Designing a small helical binder for HP0495

How do you hold on to a surface that mixes oily and charged chemistry? This site on an HP0495 family protein from Campylobacterales has leucines and aromatic rings alongside lysines and polar groups. A binder must cover the former without stranding the latter away from water.

The target sequence: MATTCDLNLANKEVHIDYPCHWEYKVIVHAHVDVKAPLAQILETREYSLTLSNNSKAGTYTSYSARVLVTSHEERKALFSALKAHPSIKYVL

The starting 68-residue minibinder: MDEDAEAMINVFEEKGLKKLAEKIKILMRKVPGKSKKAREMALIAFVNIYGMSKDRKEALKEIDKLLQ

This is the structural model for those sequences.
């Protein structure tokens, strides 16, 4: 089973060991159905999706999408695809 | 505080990335003028550096360049 990864694991100059479960924080307007763009981008990949938080003003909702990624290149490609989707405001 | 920046700061703090959250605050103080478009472009640049970086050290280094 692959480990969970994020930039905190890399903060001691230890590189990220792939494959791992990367957590993308997907920020959308509060009424947006986040499942549709995730299904479109992630296709057949297994991932988990959980509601994370709302902004103080209530404009945005964030979700945690934990996705198994196999390389730095795949992580960046998925980041770029998520960032480019018109229904997704920000991805972190 | 800008609502977009607030949302990002909350995410970074949840992830334990305190230095990145602080740098968003610095970025918002340095954005030229008060244009909403200019602030959005700056946040998009920040997010792209973060997401394309291989580790925290690279992210902070490249973000410091953005802040200059």
């Amino acid at each position: 089973m692959a480990t969970t990864c994020d930039l905190n694991l890399a903060n001691k100059e230890v590189h990220i060991d792939y494959p791992c479960h990367w957590e993308y924080k997907v920020i959308v307007h509060a009424h947006v159905d986040v499942k549709a763009p995730l299904a479109q981008i992630l296709e057949t990949r297994e991932y988990s999706l959980t509601l994370s938080n709302n902004s103080k003003a209530g404009t945005y909702t964030s979700y945690s999408a934990r996705v198994l990624v196999t390389s730095h290149e795949e992580r960046k490609a998925l980041f770029s695809a998520l960032k480019a989707h018109p229904s997704i405001k920000y991805v972190l | 505080m800008d609502e977009d920046a607030e949302a990002m700061i909350n995410v970074f703090e949840e992830k334990g990335l305190k230095k990145l959250a602080e740098k968003i605050k610095i970025l918002m103080r340095k954005v030229p003028g008060k244009s909403k478009k200019a602030r959005e472009m700056a946040l998009i640049a920040f997010v792209n550096i973060y997401g394309m970086s291989k580790d925290r050290k690279e992210a902070l280094k490249e973000i410091d360049k953005l802040l200059q």

All structures and binding outcomes here are computed, and none has been tested by experiment. Each trial makes swaps in the binder and compares the result with the parent sequence, the best design so far.

1. What happens with E to D at position 3 and D to E at position 55? Binder E3 lies against target A57 and hydrogen-bonds to T59, while binder D55 grazes target L7 and A10. Prediction: the pair falls far behind, with no reliable bound arrangement. Both charges are preserved, so reach may matter, though either swap could be responsible.

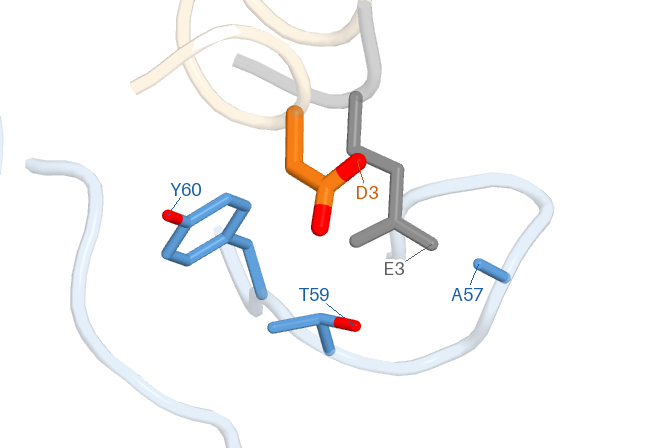
E to D at position 3, overlaid on the parent pose near target A57, T59 and Y60, with the old side chain gray, the new one orange and target residues blue. The close-ups each come from a single predicted structure, whose polar contacts are dashed; the text follows the consensus of the predictions, so the two can differ.

2. How about E to H at position 6 and L to G at position 17? Binder E6 rests on target K56, and binder L17, in a loop, on target N8. Prediction: binding is much worse, and the binder has no dependable placement. Glycine removes a packing side chain and may loosen the loop, but histidine's share is unknown.

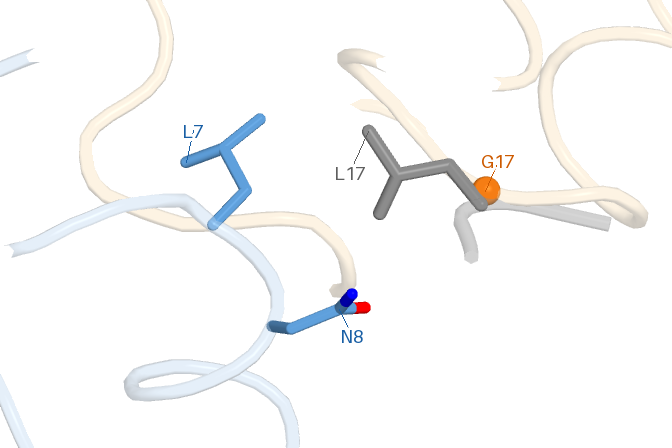
L to G at position 17, overlaid on the parent pose near target L7 and N8.

3. What comes of A to Q at position 7 and K to R at position 57? Binder A7 only brushes target I27 and Y60, and binder K57 has no lasting partner. Prediction: affinity is lower. Q7 meets target I27 and S55 and hydrogen-bonds to N53, R57 stays unengaged, and binder D55 gains target V14. The added contacts don't explain the loss, though partly burying a polar amide may be costly.

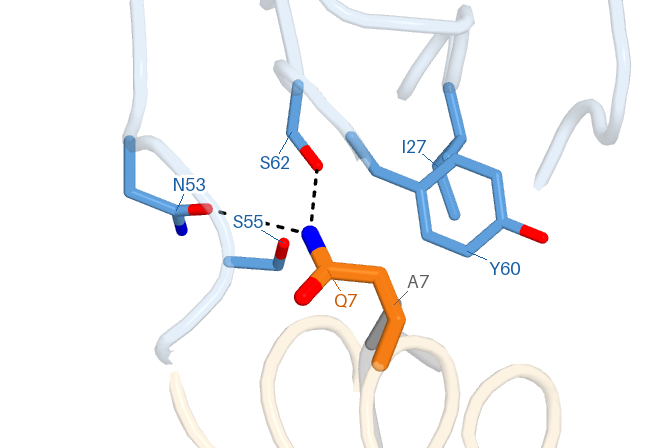
A to Q at position 7, with target I27, N53, S55, Y60 and S62.

4. What about E to K at position 6 and G to A at position 51? Binder E6 touches target K56, and the backbone of binder G51 hydrogen-bonds to target R75. Prediction: the swaps greatly diminish binding, leaving the pose uncertain. The new lysine may repel K56, or even a methyl group may crowd the end of the binder's third helix.

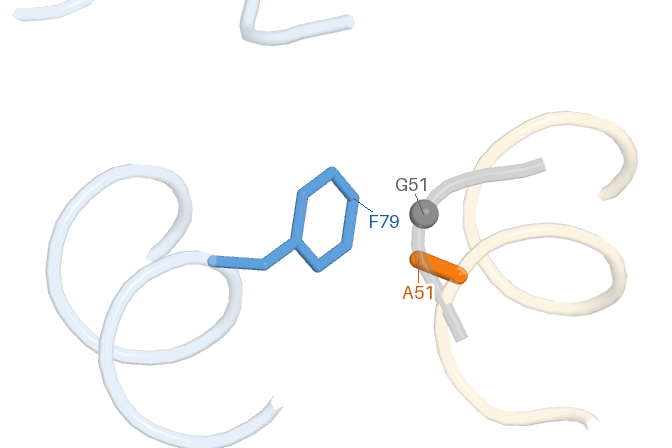
G to A at position 51, beside target F79.

5. What does V to L at position 47 do alone? Binder V47, in the third helix, sits against target F79. Prediction: this variant comes out far behind, without a trustworthy pose. The chemistry stays hydrophobic, so the longer side chain may not fit the way this parent sequence sits on the target.

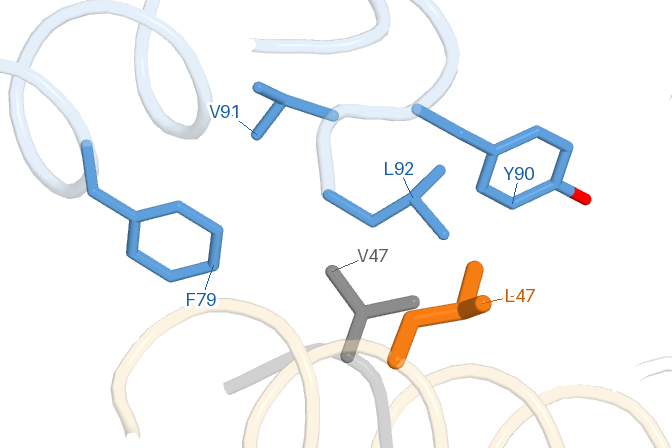
V to L at position 47, with target F79, Y90, V91 and L92.

6. And V to W at position 11? Binder V11, in the first helix, nestles against target K25, I27 and L92. Prediction: affinity is far lower, and no convincing complex forms. With three neighbors already close, the large indole ring probably holds the helix off the target's strands.

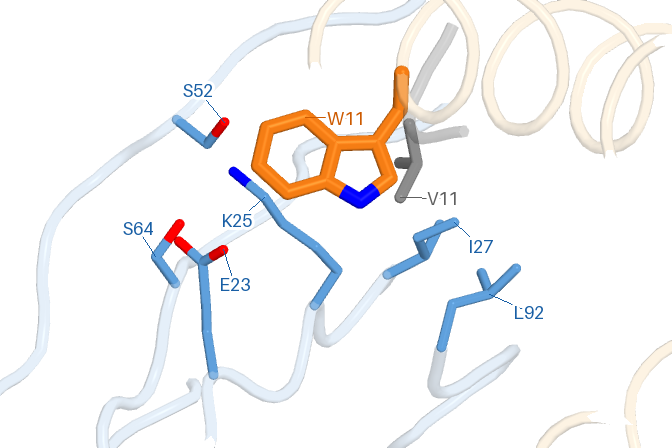
V to W at position 11, overlaid on the parent pose near target K25, I27 and L92.

7. What follows from E to S at position 6 and D to N at position 55? The old residues lean on target K56 and lightly touch target L7 and A10, respectively. Prediction: binding is essentially unchanged, and the parent sequence stays. S6 has no steady partner and N55 just skims L7. Neither negative charge seems essential, which casts suspicion on the accompanying swaps in trials 1, 2 and 4.

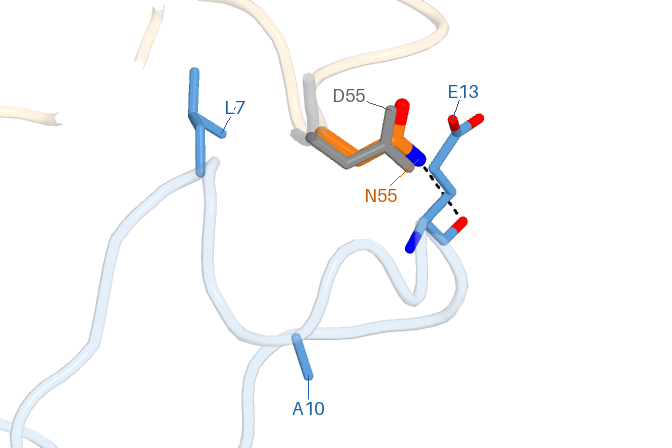
D to N at position 55, with target L7, A10 and E13.

8. How do D to Q at position 4 and E to D at position 6 fare? Binder D4 nestles against and hydrogen-bonds to both target Y60 and Y90, while binder E6 contacts target K56. Prediction: the pair binds far worse, with no settled pose. Since position 6 tolerates serine, the likelier cause is losing a short carboxylate well placed between two tyrosines.

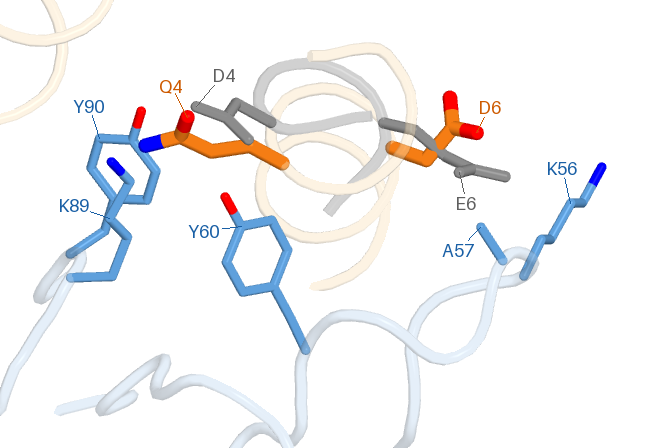
D to Q at position 4 and E to D at position 6, overlaid on the parent pose near target K56, Y60 and Y90.

9. What is the effect of K to N at position 15? Binder K15 forms a salt bridge with target E23, hydrogen-bonds to its backbone and lies along target K25. Its own backbone bonds to target N8. Prediction: the swap is expected to hurt badly, and the binder's placement becomes unclear. Short, neutral asparagine probably cannot reach the same partners.

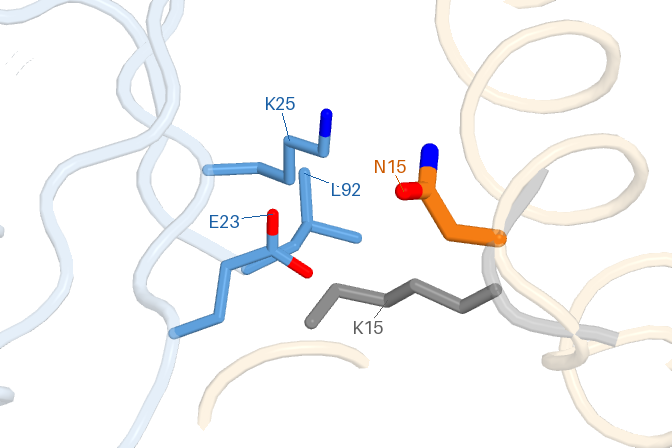
K to N at position 15, overlaid on the parent pose near target E23, K25 and L92.

10. What about I to D at position 44 and G to L at position 51? Binder I44 grazes target Y90, and binder G51 bonds through its backbone to target R75. Prediction: affinity is much lower, with no credible pose. Aspartate may be unwelcome at a hydrophobic position, and leucine may crowd the space that glycine leaves open.

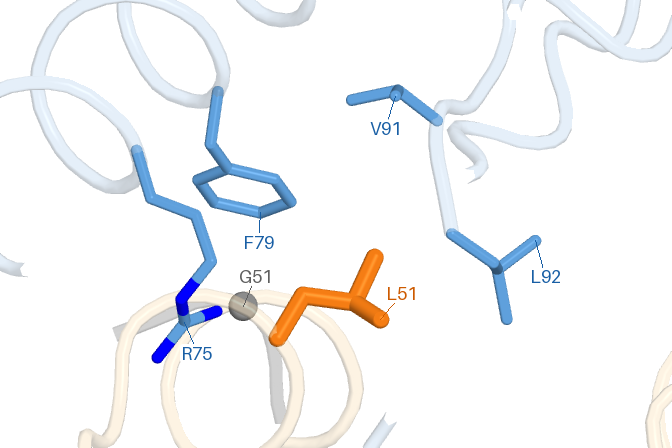
G to L at position 51, overlaid on the parent pose near target R75, F79, V91 and L92.

11. What happens with A to I at position 7? The binder's alanine makes only glancing contact with target I27 and Y60. Prediction: the swap boosts binding, and this becomes the parent sequence. I7 presses against target I27, S55 and Y60. Binder E3 also gains target S55, and new hydrogen bonds link binder E6 to target K56 and binder G16 to target N8. Isoleucine appears to fill a gap without the burial cost that glutamine may pay.

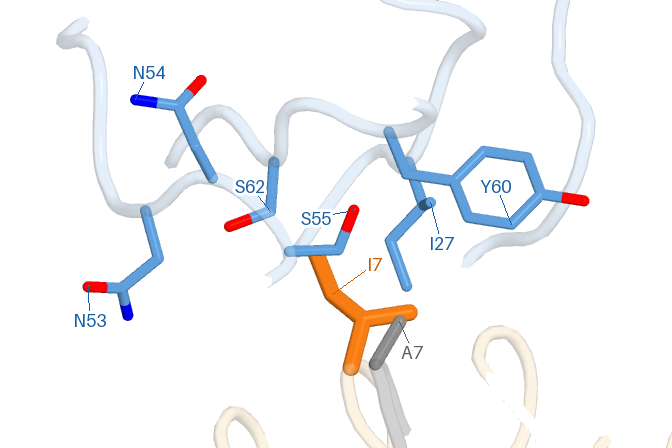
A to I at position 7, with target I27, S55, Y60 and their neighbors.

12. How about I to V at position 7 and K to Y at position 15? Binder I7 covers target I27, S55 and Y60, and binder K15 engages target N8, E23 and K25. Prediction: the variant lands far behind, lacking a reliable pose. Valine trims the new packing and tyrosine removes a positive charge, and either could contribute.

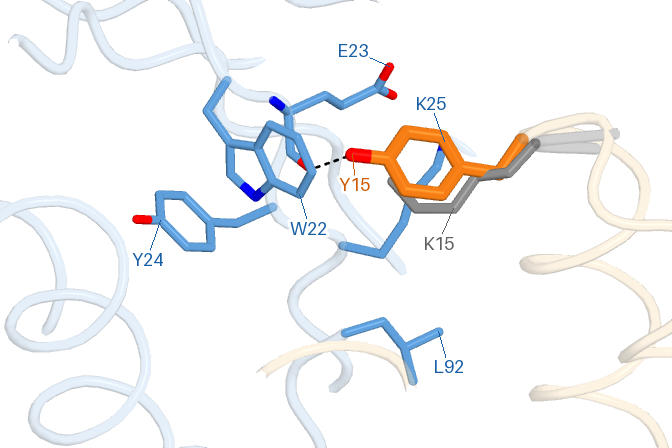
K to Y at position 15, with target E23, K25 and L92.

13. What comes of D to Y at position 4 and M to I at position 8? Binder D4 bonds to target Y60 and Y90, and binder M8 rests on target Y90 and L92. Prediction: binding is greatly diminished, and the pose is unresolved. A bulky ring probably cannot mimic the aspartate, although isoleucine's effect is not separated here.

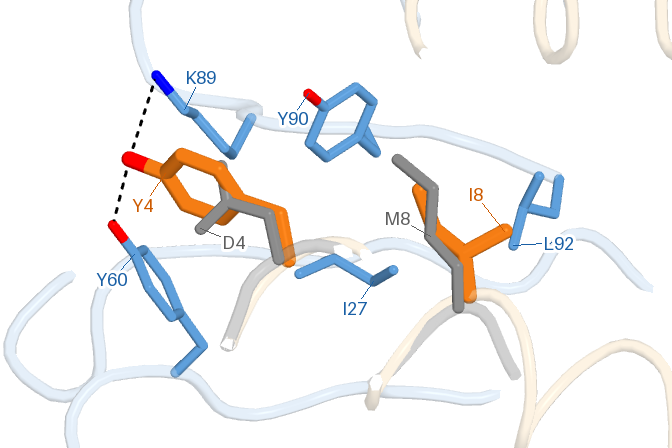
D to Y at position 4 and M to I at position 8, with target Y60, Y90 and L92.

14. What do V to A at position 11 and V to L at position 47 do together? Binder V11 now touches target K25 and L92, and binder V47 touches target F79 and L92. Prediction: the pair comes out far ahead, and both swaps carry forward. A11 keeps the same partners, while L47 trades F79 for Y90 and retains L92. Binder M8 loses L92. Binder K15 gives up its N8 bond and E23 salt bridge, but packs against E23 and bonds to the L92 backbone.

The same leucine is predicted to hurt in trial 5, so context matters. Alanine may let the helices settle to accommodate it, though I7 is also new since then.

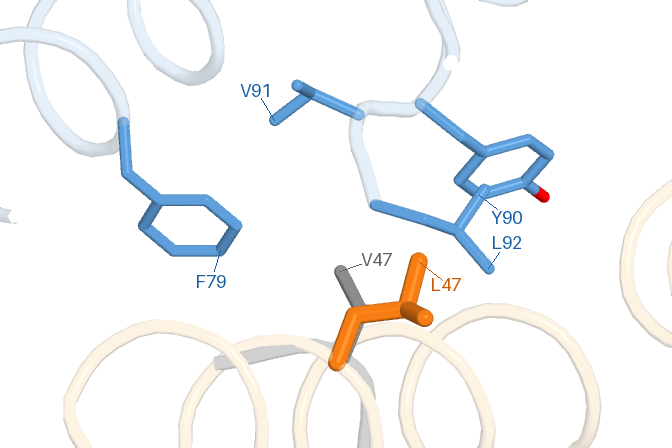
V to L at position 47, with target F79, Y90, V91 and L92.

15. And M to I at position 8 with R to E at position 56? Binder M8 contacts target Y90, and binder R56 brushes target L7, N8 and N11. Prediction: affinity is higher, and both swaps join the parent sequence. I8 stays on Y90, and E56 skims L7 and N8. These contacts don't explain the gain, though an acid may suit this lysine-rich site. Isoleucine's acceptance here points to the tyrosine as the problem in trial 13.

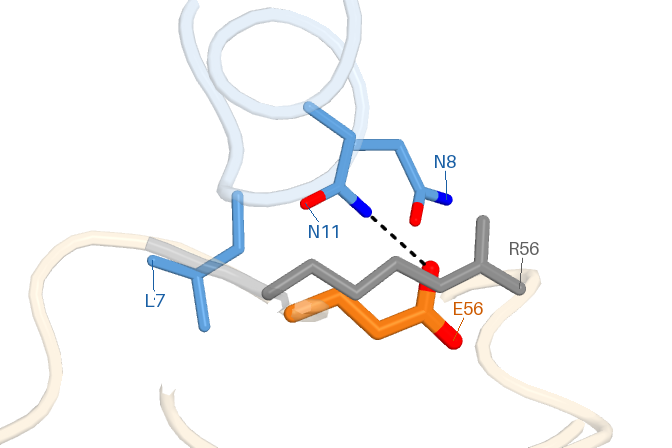
R to E at position 56, with target L7, N8 and N11.

16. How do K to Y at position 15 and Y to W at position 50 fare? Binder K15 lies against target E23 and K25 and bonds to the E23 and L92 backbones. Binder Y50 covers target L7 and L92. Prediction: the pair binds worse. Y15 adds packing on L7 and L92 and a bond to the K25 backbone, and binder L43 gains target Y90. However, W50 loses L7, and binder E14 loses its bond to target N53. Two larger rings may compete for space around L92.

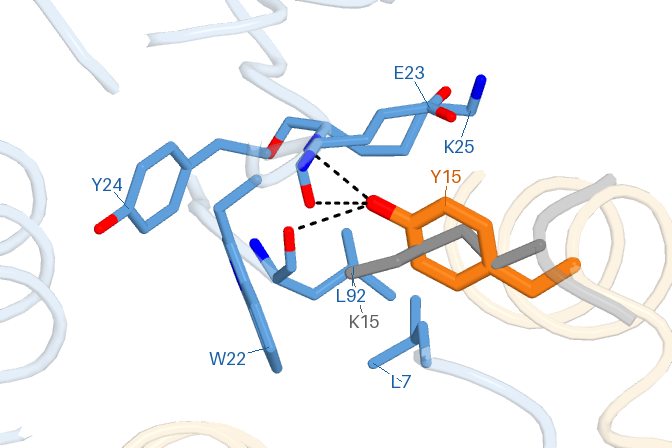
K to Y at position 15, with target L7, E23, K25 and L92.

17. What about E to L at position 40 and Y to L at position 50? Binder E40 forms a salt bridge with target K89, and binder Y50 spans target L7 and L92. Prediction: affinity is far lower. L40 only grazes target Y90, and L50 keeps just L7, although binder K15 gains packing on L92. Losing the charge pair, the bridging ring or both probably accounts for the drop.

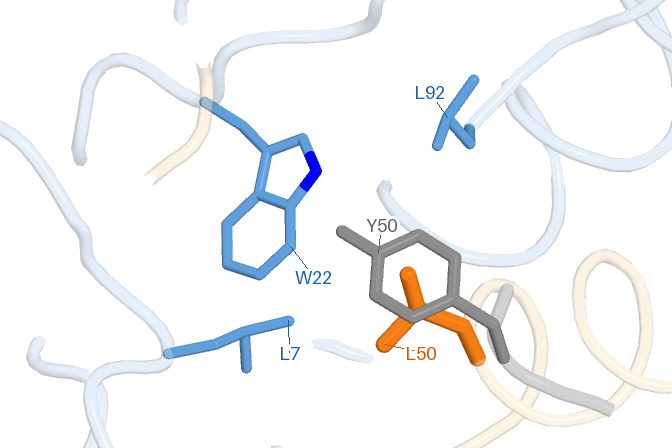
Y to L at position 50, with target L7, W22 and L92.

The best design is the one from trial 15, carrying I7, I8, A11, L47 and E56. It is predicted to bind far better than the start, and its modelled interface is well defined.

The final sequence: MDEDAEIIINAFEEKGLKKLAEKIKILMRKVPGKSKKAREMALIAFLNIYGMSKDEKEALKEIDKLLQ

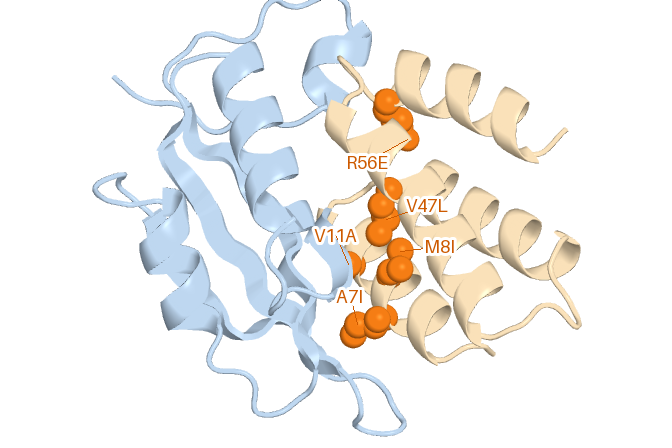
The final complex, with the target pale blue, the binder pale orange and side chains that differ from the start as orange spheres.

So what does this target want? The predictions favor closely fitted hydrophobic side chains over its strands. On the binder, that means isoleucine at position 7 against target I27 and Y60, the best-isolated gain, and a small residue at 11 together with leucine at 47 around target Y90 and L92. Binder I8 adds cover on Y90, while F12 and Y50 flank target L92.

Around that patch, the predictions favor keeping the binder's polar anchors: D4 between target Y60 and Y90, E3 at target T59, the long K15 reaching target E23 and L92, and E40 opposite target K89. Binder E14, never swapped, pairs with target K25. Positions 6 and 55 can accept small neutral residues.

They argue against bulk at binder position 11 and shortening K15 to asparagine. Less certainly, because the evidence comes from paired swaps, they disfavor glutamine at 7 and replacing D4, L17, Y50 or G51.